The surface this nanobody covers is mostly helix, with some loop at its edges, and it mixes oily leucine and valine side chains with charged and polar ones. It belongs to an anti-anti-sigma factor from Pontibacter akesuensis.

The target sequence is: MGVAVQHMGDYSLVVADGHVDAADCQALGKAINQAGLSLHGNVWVDCERVASISTEALRAVLSLSSTADKTGVALVFYQLSPALKEVMRDSRLDSVLHIVPSIAEAGKMCRKGRGL

The starting nanobody is: EVQLAESGGGLVEPGGSLRLSCAASGRISHIYFMGWGRQAPGKQRELVATIDGAGYTDYVDSVKGRFTISRDNAKNTVYLQMNSLKPEDTAVYYCNADILTRRGDIIDSWGQGTQVTVSS

Residues are numbered sequentially along each chain, rather than by an antibody scheme, and CDR1, CDR2 and CDR3 are the nanobody's binding loops. Every structure here, and every verdict on whether a change helps or hurts binding, is computed rather than measured. Each mutant is made from the current lead, the best nanobody so far, which at first is the starting design.

## Mutant 1: F33D and D58Y

Q: Binder F33, in CDR1, rests against target T55, L58, R59, L62 and L93. Binder D58, in CDR2, hydrogen-bonds to the backbone of target T55 and E56, close to E56's like charge. What do F33D and D58Y do together?

A: Predicted affinity falls sharply, and the model cannot place the nanobody reliably. Putting a charge among leucines is a plausible cause, but the two changes cannot be separated. The starting design stays.

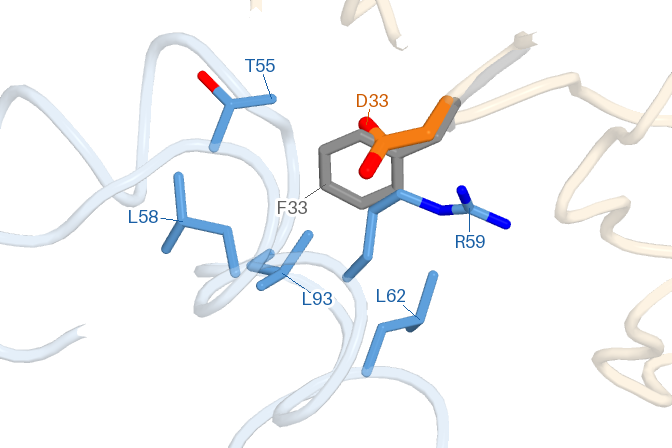
F33D laid onto the earlier pose, with the old side chain gray, the new one orange, and target T55, L58, R59, L62 and L93 blue. Only one of the repeated predictions is pictured each time, with dashes for its possible hydrogen bonds; the discussion ignores those that don't recur across predictions.

## Mutant 2: I106N

Q: In the binder's CDR3, I106 lies against target L62 and V96. How does I106N fare?

A: It is a much poorer predicted binder, with no dependable pose, and is dropped. Asparagine is near isoleucine in size but polar, so it probably makes a bad partner for these two hydrocarbon side chains.

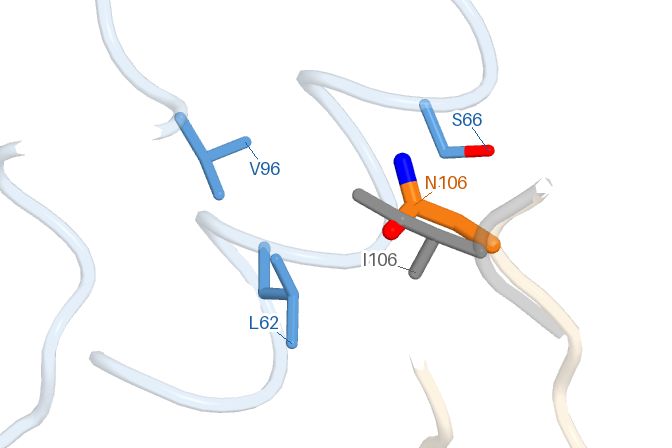
I106N overlaid on the earlier pose, beside target L62, S66 and V96.

## Mutant 3: D58L and D108N

Q: Binder D58 bonds to the target backbone at T55 and E56, while binder D108, in CDR3, only grazes target R59. What happens with D58L and D108N?

A: Predicted affinity is lower, and the pair is not kept. The modelled complex is too uncertain to read. Leucine cannot make aspartate's side-chain hydrogen bonds, which may matter, though this mutant alone cannot assign the blame.

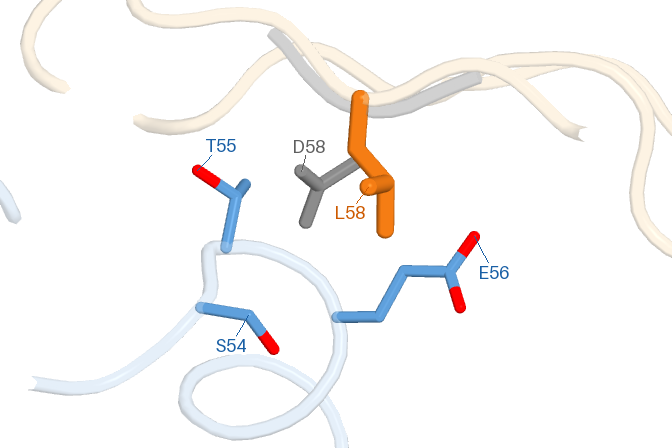
D58L placed on the earlier pose, near target S54, T55 and E56.

## Mutant 4: Y56I

Q: Binder Y56, in CDR2, makes only glancing contact with target T55 and D90. What is the effect of Y56I?

A: The change is predicted to be very damaging, so the starting design remains the current lead. No trustworthy pose emerges, and the tyrosine's sparse contacts do not explain so large a loss.

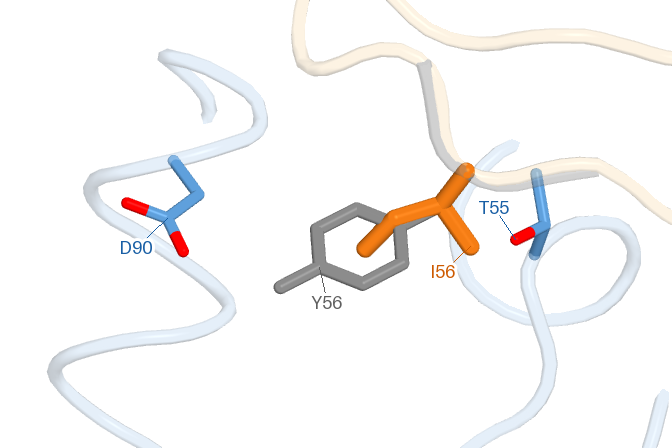
Y56I superimposed on the earlier pose, with target T55 and D90.

## Mutant 5: H30Y

Q: Binder H30, in CDR1, leans on R92 in a target loop. What does H30Y bring?

A: Predicted affinity rises, and this becomes the current lead. The tyrosine also leans on target R92, and elsewhere binder D58 gains a hydrogen bond to target S54. A broader ring may suit arginine's flat end, although the gain could also come from the new bond.

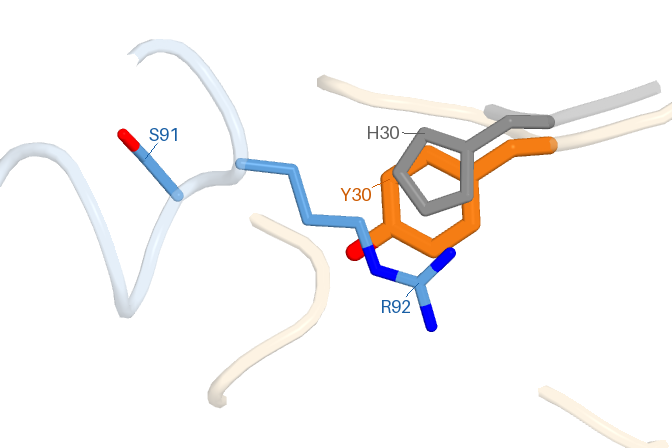
H30Y next to target S91 and R92.

## Mutant 6: Y30H and D52L

Q: Binder Y30 lies on target R92, and binder D52, in CDR2, scarcely reaches target T55 and S91. What if Y30H restores the histidine and D52L comes with it?

A: This is a better predicted binder and takes over as the current lead. Binder L52 nestles against target S91 and L93, while binder H30 touches target R92 and hydrogen-bonds to the backbone of S91. Binder Y32 now reaches target L93, and binder T50 and the backbone of A54 bond to target E56 and D90, respectively. Binder D58 gives up its bond to target S54 and its hold on E56.

Only D52L distinguishes this mutant from the start, so it accounts for the gain over that design. Leucine probably covers a nonpolar spot that aspartate cannot use.

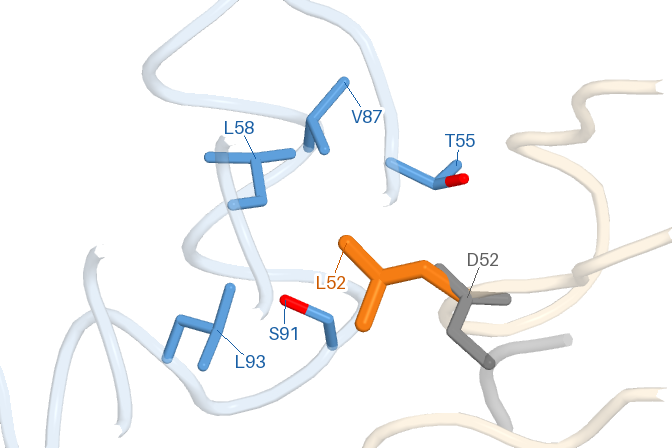
D52L among target T55, L58, V87, S91 and L93.

## Mutant 7: L52I

Q: Binder L52 contacts target S91 and L93. How does its isomer compare, in L52I?

A: Predicted affinity falls, and leucine stays. Isoleucine meets target L58 instead of S91 and L93, and binder T50 shifts its hydrogen bond from target E56 to T55. Isoleucine branches closer to the backbone, so shape seems to matter here as well as oiliness.

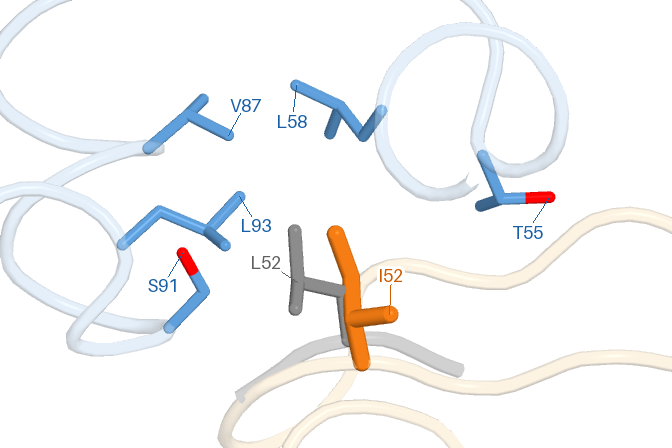
L52I with target T55, L58, V87, S91 and L93 around it.

## Mutant 8: D108N

Q: In the current lead, binder D108 forms a salt bridge with target R59. What does D108N do on its own?

A: Predicted affinity is higher, making this the current lead. The asparagine hardly touches target R59, and a lost salt bridge does not explain a gain. One possibility is that the arginine, also served by binder D98, has little need of another acid. The result points to D58L as the trouble in mutant 3, albeit in a different background.

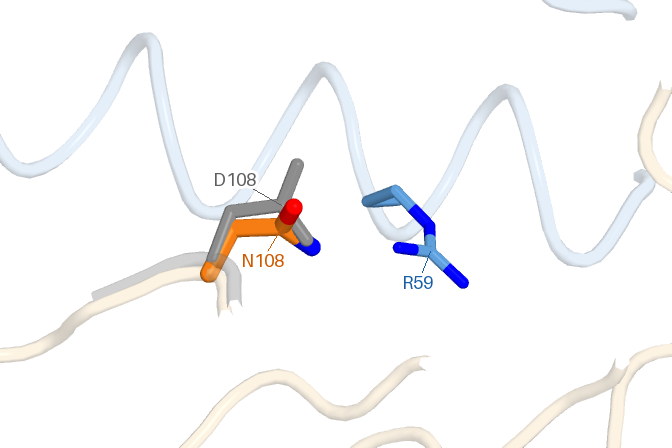
D108N beside target R59.

## Mutant 9: H30W

Q: Binder H30 now rests on target R92 and hydrogen-bonds to both that residue and the backbone of target S91. What comes of H30W?

A: The mutant is less likely to bind, by the model, and is set aside. Tryptophan keeps the backbone bond and contacts both target residues, but loses the bond to R92. Binder T50 also trades its packing against target T55 for a hydrogen bond. The extra ring surface may not repay what is lost.

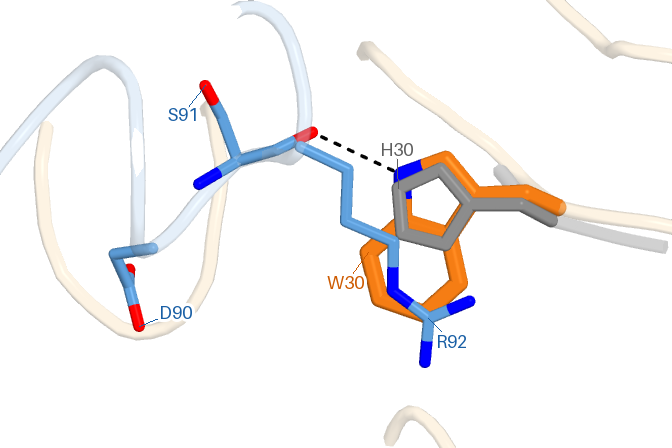
H30W alongside target D90, S91 and R92.

## Mutant 10: Y56M

Q: In the current lead, binder Y56 sits against target T55, L58 and V87 and hydrogen-bonds to the backbone of target I53. How does Y56M do?

A: Predicted affinity falls steeply, so tyrosine is retained. Methionine still meets target T55 and L58 but loses V87 and the I53 bond. Hydrogen bonds from binder A54 to target D90 and from binder D58 to target T55 also go. A rigid ring may help seat the whole CDR2 loop.

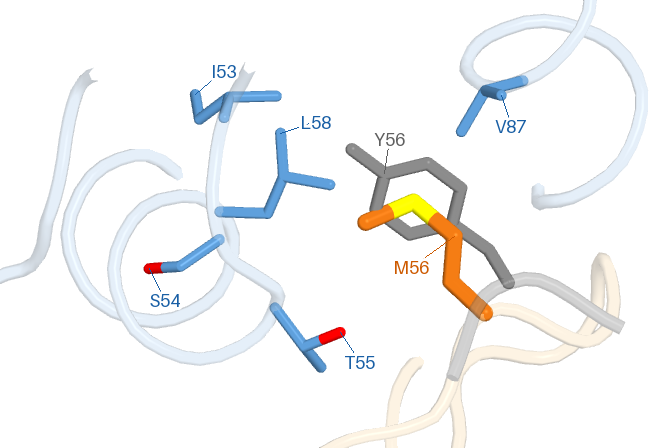
Y56M facing target I53, S54, T55, L58 and V87.

## Mutant 11: H30D and F33I

Q: Binder H30 engages target S91 and R92, and binder F33 covers target T55, L58, R59 and L62. What follows from H30D with F33I?

A: The pair is predicted to be highly damaging and is discarded. The model finds no convincing arrangement of the two proteins. Removing both rings probably strips packing surface from CDR1, but each change's share is unknown.

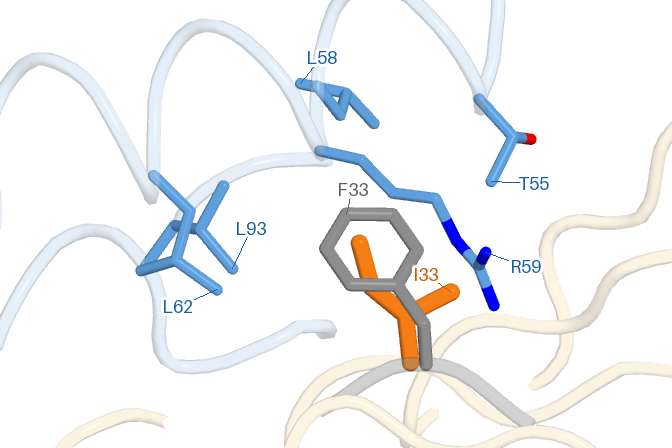
F33I near target T55, L58, R59, L62 and L93.

## Mutant 12: Y56K

Q: Binder Y56 spans target T55, L58 and V87 and bonds to the I53 backbone. What happens with the positively charged Y56K?

A: It is a far poorer predicted binder, and the current lead holds. Lysine merely brushes target I53, S54 and T55. Among other shifts, binder L52 slips off target L93, and binder A54 touches target D90 without its hydrogen bond. A flexible, charged chain seems unable to stand in for the ring.

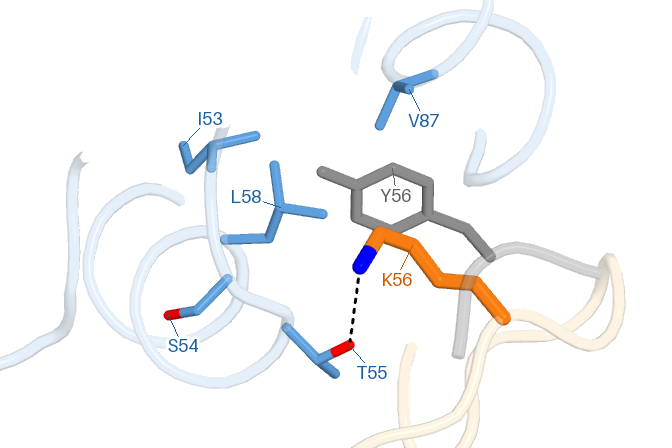
Y56K with target I53, S54, T55, L58 and V87.

## Mutant 13: Y56E

Q: And what of a negative charge, Y56E, where the binder's tyrosine meets target I53, T55, L58 and V87?

A: Predicted affinity is much lower, the pose is unresolved, and the change is not kept. Glutamate lacks the ring and would probably be costly to bury against leucine and valine.

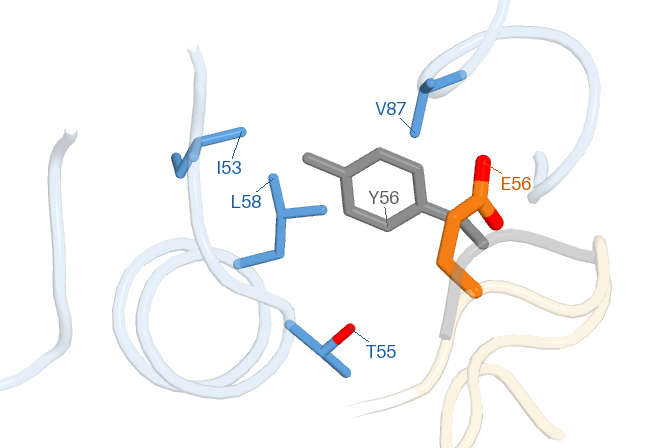
Y56E beside target I53, T55, L58 and V87.

## Mutant 14: F33L and Y56D

Q: Binder F33 and Y56 both touch target T55 and L58, among other neighbours. How does F33L with Y56D turn out?

A: By the model, this mutant is far less likely to bind, and it is dropped without a reliable structure. Given the other results at binder position 56, Y56D could account for the loss, so this says little about F33L.

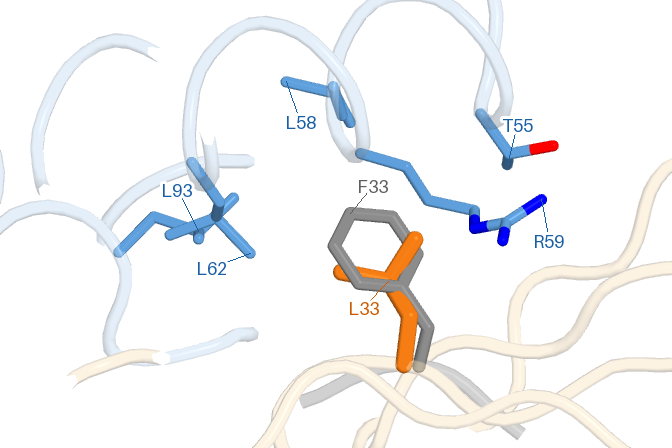
F33L among target T55, L58, R59, L62 and L93.

## Mutant 15: Y56F

Q: Binder Y56 combines contact with target T55, L58 and V87 with a bond to the target's I53 backbone. What does removing its hydroxyl, in Y56F, do?

A: Predicted affinity falls, though less than with the other replacements here, and tyrosine stays. Phenylalanine lies against target I53, T55, L58 and V87 but makes no hydrogen bond. The ring appears to do much of the work, with the hydroxyl adding to it.

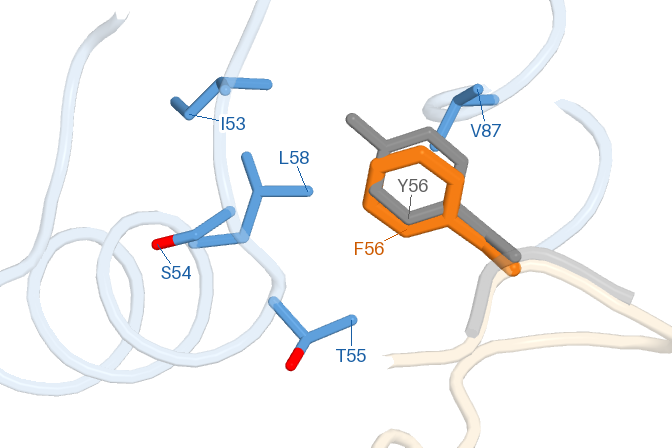
Y56F and target I53, S54, T55, L58 and V87.

## Mutant 16: Y32N

Q: Binder Y32, in CDR1, is tucked against target L62, R92, L93 and V96. What is the result of Y32N?

A: Predicted affinity falls a long way, leaving the current lead in place. The model settles on no clear pose. A short amide probably cannot cover the largely hydrophobic patch under the tyrosine.

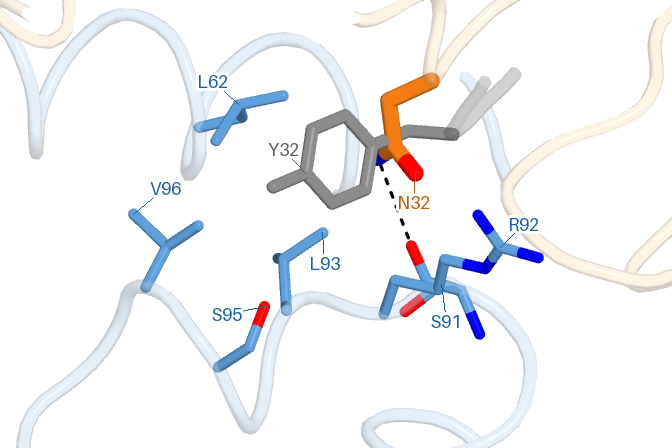
Y32N near target L62, R92, L93 and V96.

## Mutant 17: Y32T

Q: With binder Y32 back against target L62, R92, L93 and V96, how does Y32T compare?

A: It is predicted to be strongly damaging and is not carried forward. Its contacts cannot be read with confidence. Threonine offers a hydroxyl and a methyl group, but presumably lacks the ring's reach and breadth.

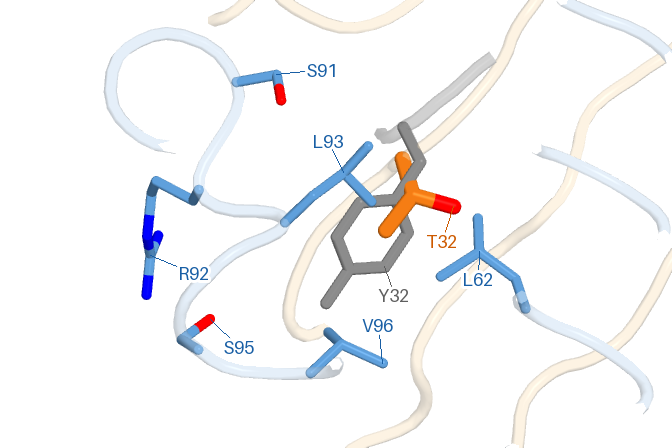
Y32T beside target L62, R92, L93 and V96.

## Mutant 18: H30S and Y32N

Q: Binder H30 bonds to target S91 and R92, while binder Y32 lies on that arginine and the nearby hydrophobic patch. What do H30S and Y32N do in combination?

A: They make a much poorer predicted binder with no credible pose, and neither is kept. Y32N causes a large predicted loss alone, and H30S does not rescue it. The serine's own effect is unknown.

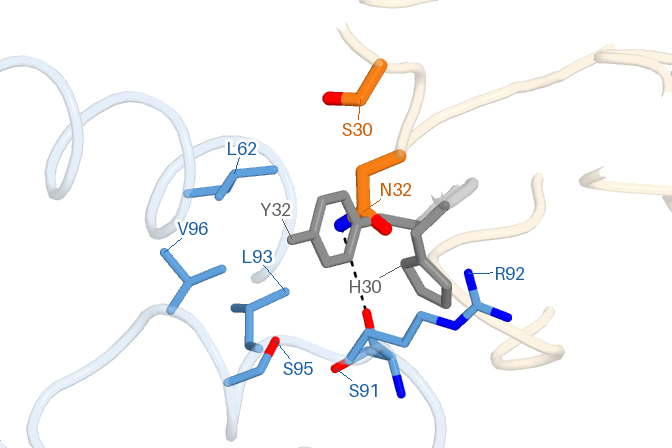
H30S and Y32N with target L62, S91, R92, L93, S95 and V96.

## The resulting design

The best design overall is mutant 8, which carries D52L and D108N and is a far better predicted binder than the start. Its interface is modelled with confidence.

Its sequence is: EVQLAESGGGLVEPGGSLRLSCAASGRISHIYFMGWGRQAPGKQRELVATILGAGYTDYVDSVKGRFTISRDNAKNTVYLQMNSLKPEDTAVYYCNADILTRRGDIINSWGQGTQVTVSS

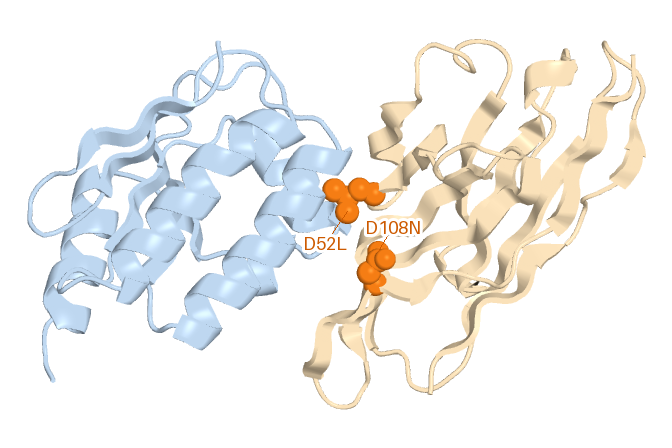
The whole final complex, with the target pale blue, the binder pale orange, and the side chains changed by D52L and D108N as orange spheres.

## What this target wants

The predictions favor aromatic and aliphatic side chains over the target's nonpolar surface at L58, L62, V87, L93 and V96. Binder Y32, F33, L52, Y56 and I106 supply them. Position 56 does best with tyrosine, which offers both a ring and a bond to the target backbone, and position 52 prefers leucine to isoleucine or aspartate. The case for F33 is less direct, because it is never changed alone.

Around that core, the model favors polar partners: binder H30 for target S91 and R92, binder T50 and D58 for target S54 to E56, and binder N96 and D98 for target R59. At binder position 108, neutral asparagine is preferred to aspartate. At binder position 30, tyrosine improves on histidine in the starting design, whereas tryptophan falls short in the later one.

The predictions argue against small polar residues at binder positions 32 and 106, and against charged or non-aromatic ones at 56. They also caution against judging a residue by one modelled structure, since a tyrosine that seems hardly involved can be costly to replace, and a salt bridge can be worth giving up.